# Minibinder variants against bacterial acylphosphatase

Target, bacterial acylphosphatase: MSTHVSHRDAWYAGNVQGVGFRAQVLGVARGYDVTGYVQNLADGRVYVHAEGDEGEVVAFIDQITRSLDGHIRGEEIKAFSGVRTCREFSIRR

Starting binder: MGLEYEAESKRYTFTFRPREGIYELLQYDKADNDPNVFTLIRREADSDAEGLAIAKAIIEERSQ

The predicted pose of the binder on its target:
């Protein structure tokens, strides 16, 4: 496996569950060449994992922040490089 | 850019975006030695003083 890609783990806090956040993230992902998933966490946050070319992943994460800024009161984004672990972008339970 | 803080294992860069009321804290783990490996933390704050206090609290918590 020769492909190391950019990764972003993102955690969103605020009014983020039960408001269509995951569906909107999935919709945003359609505009970018990224793989990964979006998931509600038991602590009330939403988690996004994104993989792909650095430019695509950065733009995708930026678009989430802009599109959902009315819902987000805090976010934490961890950036790293690694092997691709997902074949598509999906909602995960 | 803003202020820098350095701890034993981590380095932090702090930036305030006052028009948007957002504080950004960049955290680098020294063990990674890679500028593309970092953690970005964003919080809303009503003032520079509040944002700085939030940033210092985060740095103190995570530098242990």
């Amino acid at each position: 496996m020769s492909t190391h890609v950019s990764h972003r783990d993102a955690w969103y806090a605020g009014n983020v569950q039960g408001v269509g956040f995951r569906a909107q993230v999935l919709g945003v992902a359609r505009g970018y060449d990224v793989t990964g998933y979006v998931q509600n966490l038991a602590d009330g946050r939403v988690y996004v994992h994104a993989e792909g070319d650095e430019g695509e992943v950065v733009a995708f994460i930026d678009q989430i922040t802009r599109s959902l800024d009315g819902h987000i009161r805090g976010e934490e984004i961890k950036a790293f490089s690694g092997v691709r672990t997902c074949r598509e972008f999906s909602i995960r339970r | 850019m803003g202020l820098e803080y350095e701890a034993e294992s981590k380095r932090y860069t702090f930036t305030f975006r006052p028009r948007e009321g957002i504080y950004e804290l960049l955290q680098y783990d020294k063990a990674d030695n890679d500028p593309n490996v970092f953690t970005l933390i964003r919080r809303e704050a009503d003032s520079d003083a509040e944002g700085l206090a939030i940033a210092k609290a985060i740095i103190e918590e995570r530098s242990q």

Every complex described here is a computed model, and every binding outcome is predicted rather than measured.

## Variant 1: F to I at position 38, T to E at position 39

This pair of mutations underperforms the starting binder, the initial reference, in silico. In the reference, binder strand 4 pairs with a target strand: F38 rests on target A79 and shares a backbone hydrogen bond with it, while T39 lies against target E76. The variant cannot be placed reliably, so repulsion between binder E39 and target E76 is only a possibility.

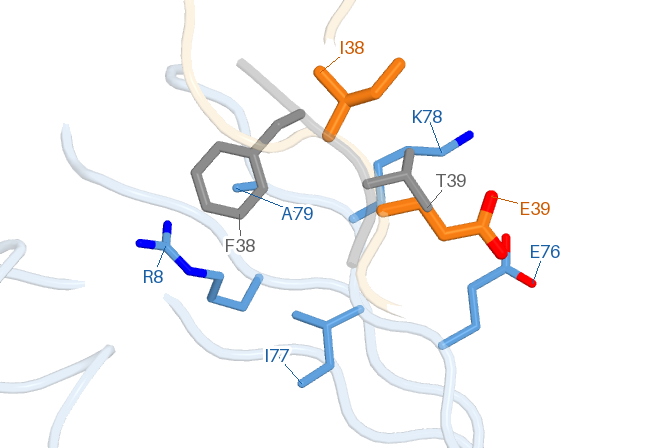
F to I at position 38 and T to E at position 39, overlaid on the reference pose, with old side chains gray, new ones orange and target R8 and E76 to A79 blue. Each close-up shows one of several predicted models, with close polar atoms joined by dashes; the text goes by what most predictions agree on, which may be fewer bonds.

## Variant 2: F to R at position 38, I to H at position 41

With arginine and histidine installed, the binder underperforms in silico. Polar side chains replace hydrophobic ones that sit against target A79 and E76. Lost packing is a plausible cause, but the new pose is too uncertain to tell.

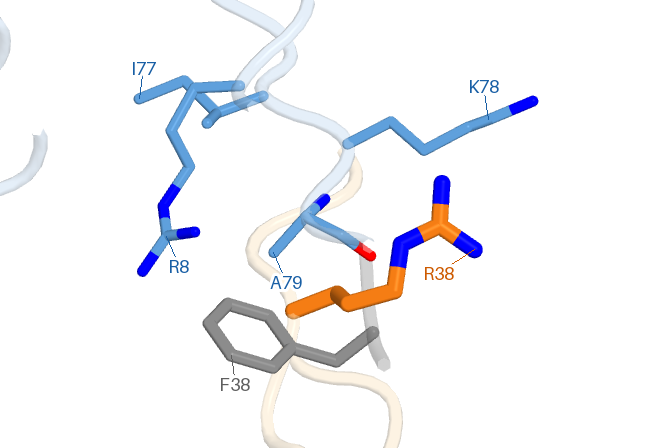
F to R at position 38, overlaid on the reference pose near target R8, I77, K78 and A79.

## Variant 3: M to E at position 1, E to K at position 44

These mutations outperform the reference by a wide margin in silico, and both are carried forward. Binder E44, on strand 4, only grazes target I72 and R73. K44 forms a salt bridge with target D69, hydrogen bonds to the backbones of D69 and I72, and pairs its own backbone with R73.

Binder position 1 makes no lasting target contact either way. A positive charge suits the acidic D69, though this variant does not separate the two mutations.

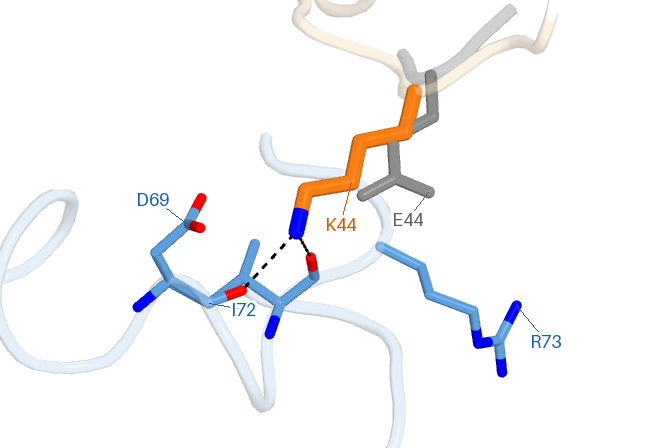
E to K at position 44, beside target D69, I72 and R73.

## Variant 4: K to Q at position 44

Glutamine at 44 underperforms the new reference in silico. It keeps the hydrogen bond to the target's I72 backbone but loses both links to D69 and the backbone pairing with R73. A neutral donor appears to do only part of lysine's job.

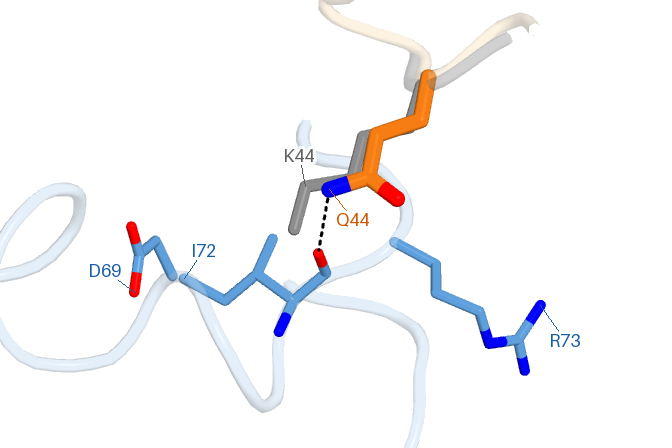
K to Q at position 44, with target D69, I72 and R73.

## Variant 5: N to W at position 36, V to I at position 37, L to F at position 40

In silico, the three larger side chains underperform the reference. In the binder loop, W36 merely brushes target A79 and F80, as N36 does, and I37 loses the packing V37 has against F80. Binder F40 retains leucine's backbone bond and packing with target I77, and binder R43 gains a hydrogen bond to the target's E75 backbone. The looser loop may contribute, but no mutation is isolated.

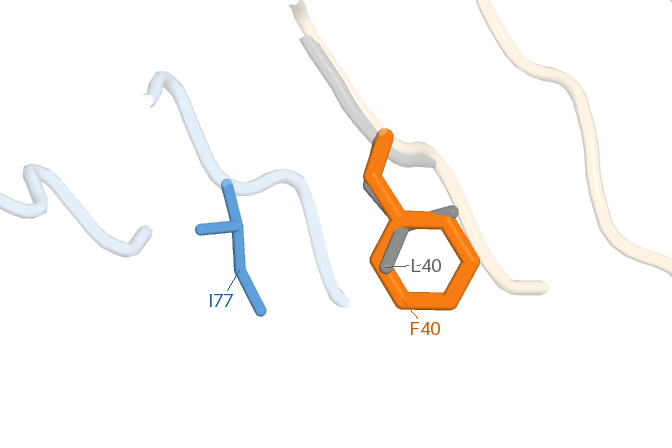
L to F at position 40, next to target I77.

## Variant 6: N to K at position 36

Lysine at 36 outperforms asparagine in silico and joins the reference. Where N36 only skims target A79 and F80, K36 makes a salt bridge with E54 on a target helix. Its length and charge probably let the loop reach a partner unavailable to asparagine.

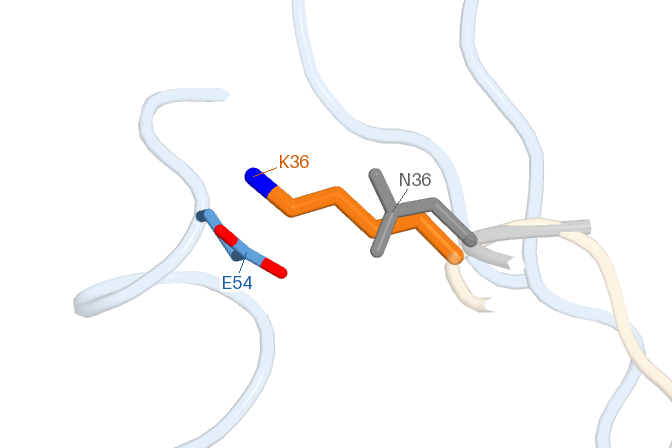
N to K at position 36, with target E54.

## Variant 7: K to Y at position 36, L to F at position 40, R to M at position 62

This combination underperforms heavily in silico. Two salt bridges disappear, one from binder K36 to target E54 and one from R62, on the binder helix, to target E76. Binder F40 keeps the contacts with target I77, and binder R43 gains a bond to the target's E75 backbone. Removing two positive charges from an acidic surface is a likely cost, though the mutations' shares are unknown.

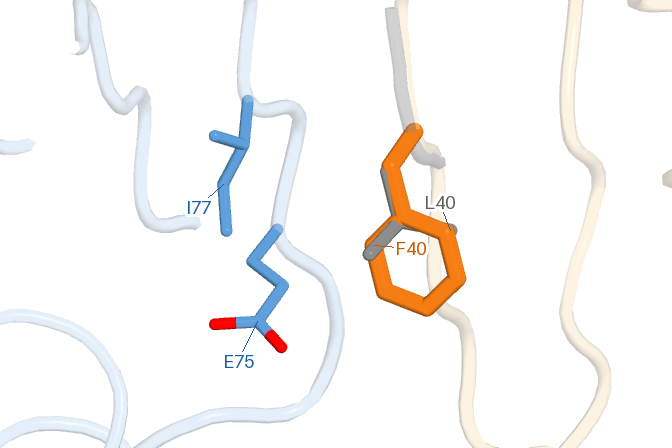
L to F at position 40, near target E75 and I77.

## Variant 8: F to V at position 38

Valine at 38 underperforms in silico. The backbone bond to target A79 survives, but the packing there goes, as does that of binder L40 against target I77. Valine seems too small to cover the same surface as the ring.

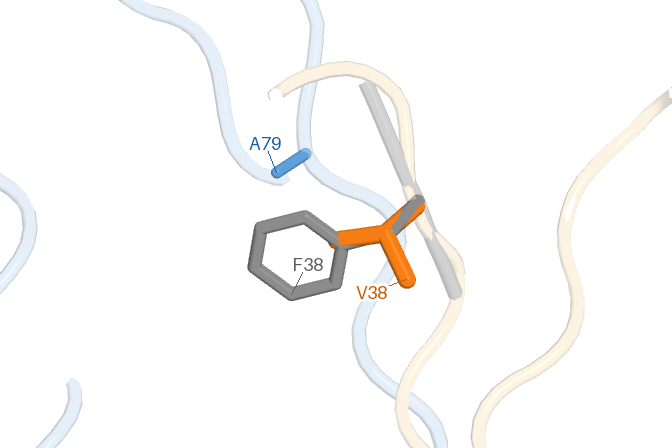
F to V at position 38, beside target A79.

## Variant 9: F to R at position 38

The reference outperforms the R38 variant in silico. Arginine also preserves the backbone bond to target A79 without packing against it. Since both a short and a long side chain lose this contact, phenylalanine's flat, nonpolar face may matter more than reach.

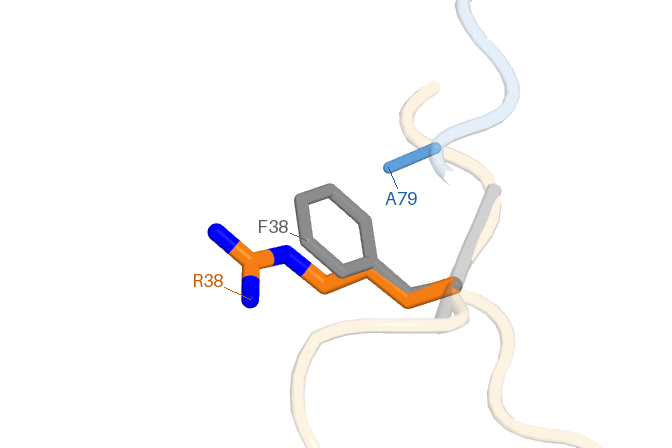
F to R at position 38, with target A79.

## Variant 10: T to E at position 39

On its own, glutamate at 39 underperforms sharply in silico. T39 lies against target E76, and E39 extends that packing to target K78 but brings its carboxylate close to that of E76. Repulsion probably outweighs the added contact.

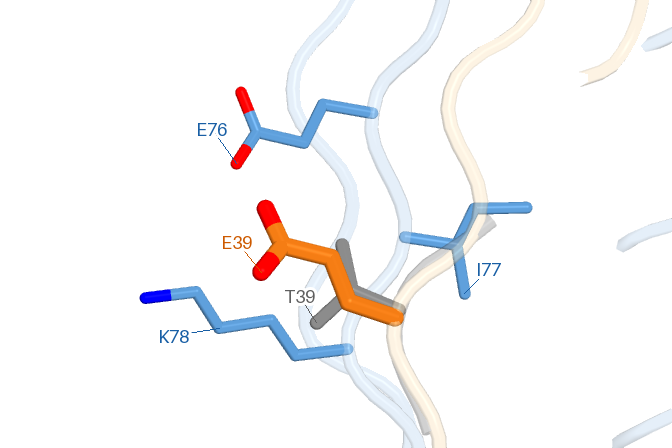
T to E at position 39, facing target E76, I77 and K78.

## Variant 11: F to M at position 38, I to M at position 41

The double methionine variant greatly underperforms in silico. Binder M38 holds the backbone bond to target A79 but loses the packing, M41 still lies against target E76, and binder R43 gains a bond to the target's E75 backbone. The loss at 38 matches earlier variants. Flexible methionine may also support the strand less well than branched isoleucine, which the contacts cannot show.

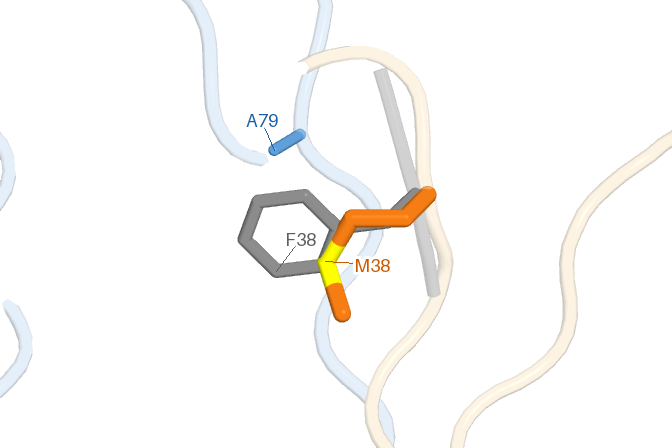
F to M at position 38, next to target A79.

## Variant 12: V to I at position 37, L to M at position 40

These two mutations underperform the reference in silico. Binder position 37 makes only glancing contact with target A79 and F80 in both designs. M40 keeps the backbone bond to target I77 but lacks leucine's packing there, which may account for some of the difference.

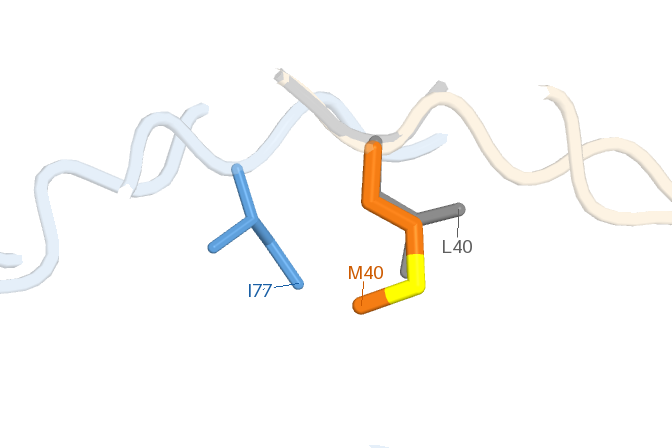
L to M at position 40, beside target I77.

## Variant 13: T to V at position 39, R to M at position 43, K to E at position 44

Together, these changes underperform by a wide margin in silico. Binder E44 gives up lysine's salt bridge and hydrogen bonds around target D69, I72 and R73. V39 packs against target E76 and K78, while M43, like R43, hardly meets the target. A new salt bridge from binder R42 to target D62 apparently cannot compensate. The result fits a preference for lysine at 44 without isolating it.

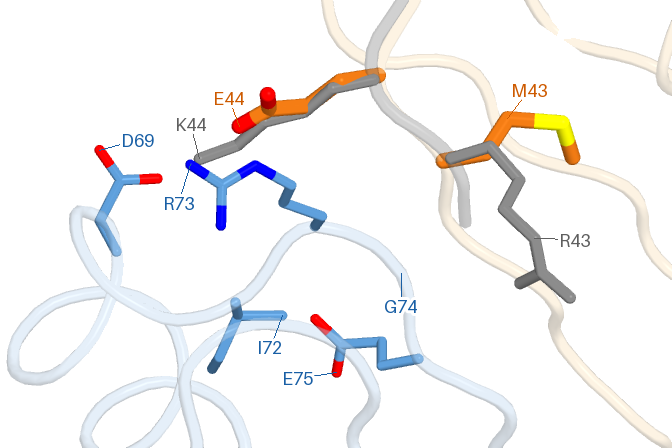
K to E at position 44 and R to M at position 43, near target D69 and I72 to E75.

## Variant 14: T to S at position 39, I to L at position 41, K to R at position 44

The three conservative mutations strongly underperform in silico. Binder R44 keeps the salt bridge and hydrogen bond to target D69 but loses the bonds to I72 and R73. Neither S39 nor L41 packs against target E76 as its predecessor does. Both lack the beta branching that favors strands, so shape may matter even when chemical class is preserved.

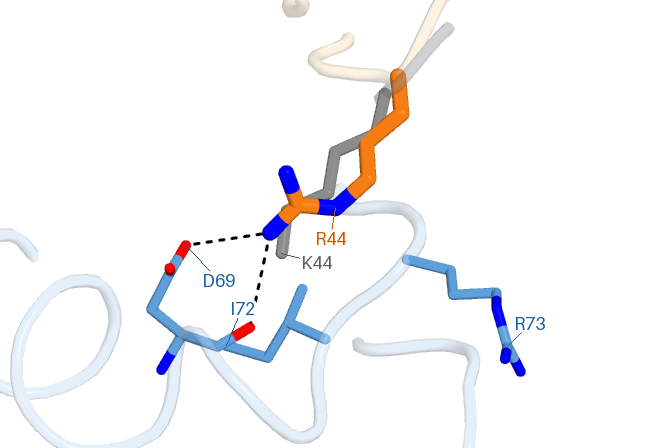
K to R at position 44, with target D69, I72 and R73.

## Variant 15: I to N at position 41, K to Q at position 44

With two amide side chains, the binder underperforms severely in silico. No dependable pose emerges, so the new contacts are unknown. Q44 is already unfavorable alone, and N41 may add to that by giving up isoleucine's packing against target E76.

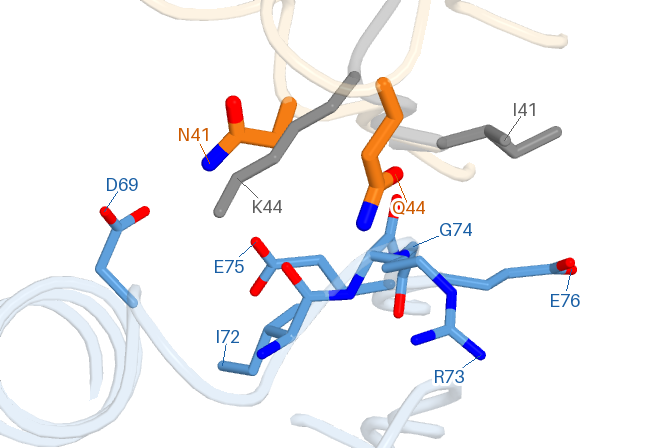
K to Q at position 44 and I to N at position 41, overlaid on the reference pose near target D69 and I72 to E76.

## Variant 16: L to Q at position 40, K to Y at position 44

The reference far outperforms this pair in silico. Binder Q40 retains only the backbone bond to target I77. Y44 leans on target R73 but makes none of lysine's polar links to D69, I72 and R73. Ring packing seems a poor substitute for that network, although Q40 may share responsibility.

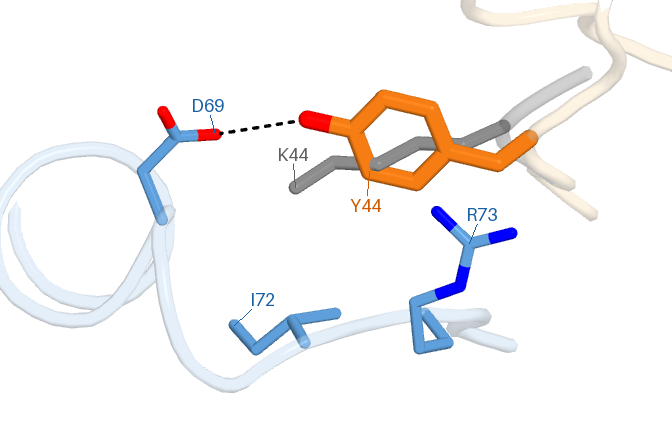
K to Y at position 44, beside target D69, I72 and R73.

## Variant 17: L to Y at position 40

Tyrosine at 40 underperforms leucine in silico. Both pack against target I77 and share a backbone bond with it, so the contacts do not explain the result.

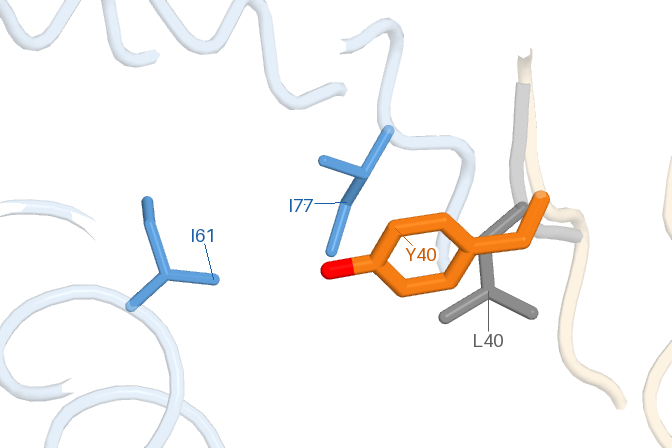
L to Y at position 40, near target I61 and I77.

## Variant 18: I to V at position 22, Y to V at position 28, D to I at position 32

This set outperforms the reference in silico, and all three mutations are kept. Binder positions 22 and 28 lie on strand 3 and position 32 in a loop, and none holds a persistent target contact before or after. Binder L40 even loses its packing against target I77. The contacts leave the gain unexplained, though an effect on the binder's own fold is possible.

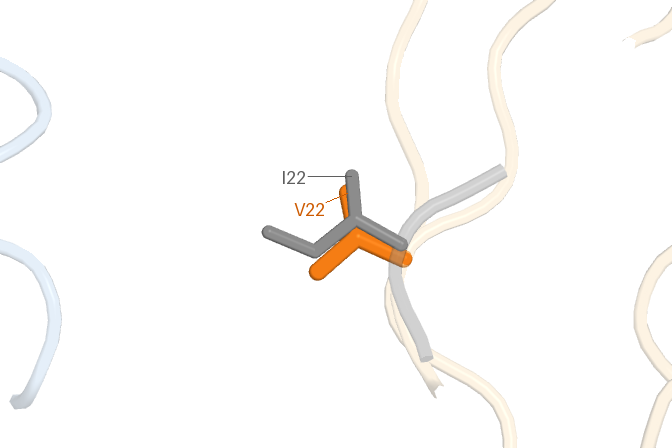
I to V at position 22, with no target residue near enough to draw.

## Variant 19: T to Y at position 39

Tyrosine at 39 underperforms the updated reference by a large margin in silico. Whereas T39 simply rests on target E76, Y39 hydrogen bonds to it and packs along E76, I77 and K78. Binder L40 regains its packing with target I77, and target E76 switches its salt bridge from binder R62 to R43. The bulky ring may disturb a more favorable arrangement around E76, despite adding contacts.

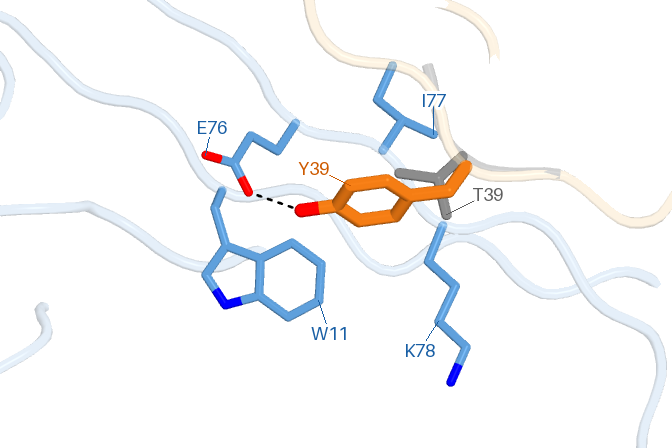
T to Y at position 39, with target W11, E76, I77 and K78.

## The final design

The best design is variant 18: EGLEYEAESKRYTFTFRPREGVYELLQVDKAINDPKVFTLIRRKADSDAEGLAIAKAIIEERSQ

It carries M to E at position 1, I to V at position 22, Y to V at position 28, D to I at position 32, N to K at position 36 and E to K at position 44. It far outperforms the starting binder in silico, and its interface is predicted with confidence.

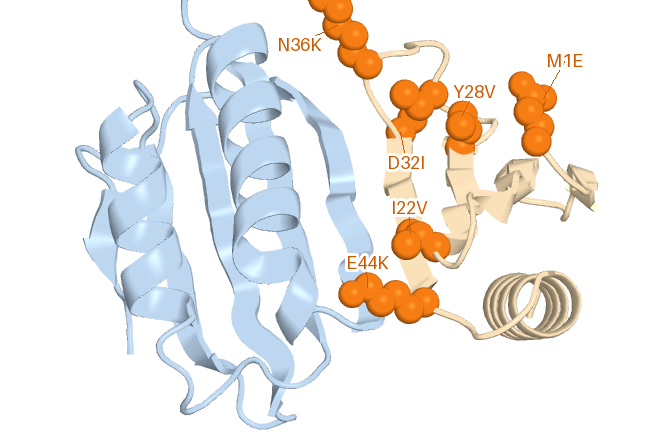
The final complex, with the target pale blue, the binder pale orange and side chains that differ from the start as orange spheres.

## What this target wants from a binder

The predictions favor a binder strand that pairs with the target's, with backbone bonds from binder positions 38, 40, 42 and 44 to target A79, I77, E75 and R73. Along it, they favor positive side chains that meet the target's acids: binder K36 with E54, R42 with E75, K44 with D69 and R62 with E76. Single mutations support both lysines, and K44 is favored despite lying near the positive target R73. The case for the arginines rests mainly on their contacts.

For packing, the models prefer phenylalanine at binder position 38 over target A79, and small, neutral threonine at 39 and isoleucine at 41 against target E76, although 41 is only changed in combination. Leucine is preferred at 40, even though its side chain packing is absent from the final model.

The predictions argue against acidic residues at binder positions 39 and 44, aromatic rings at 39 and 40, replacing the ring at 38, and giving up either lysine's salt bridge.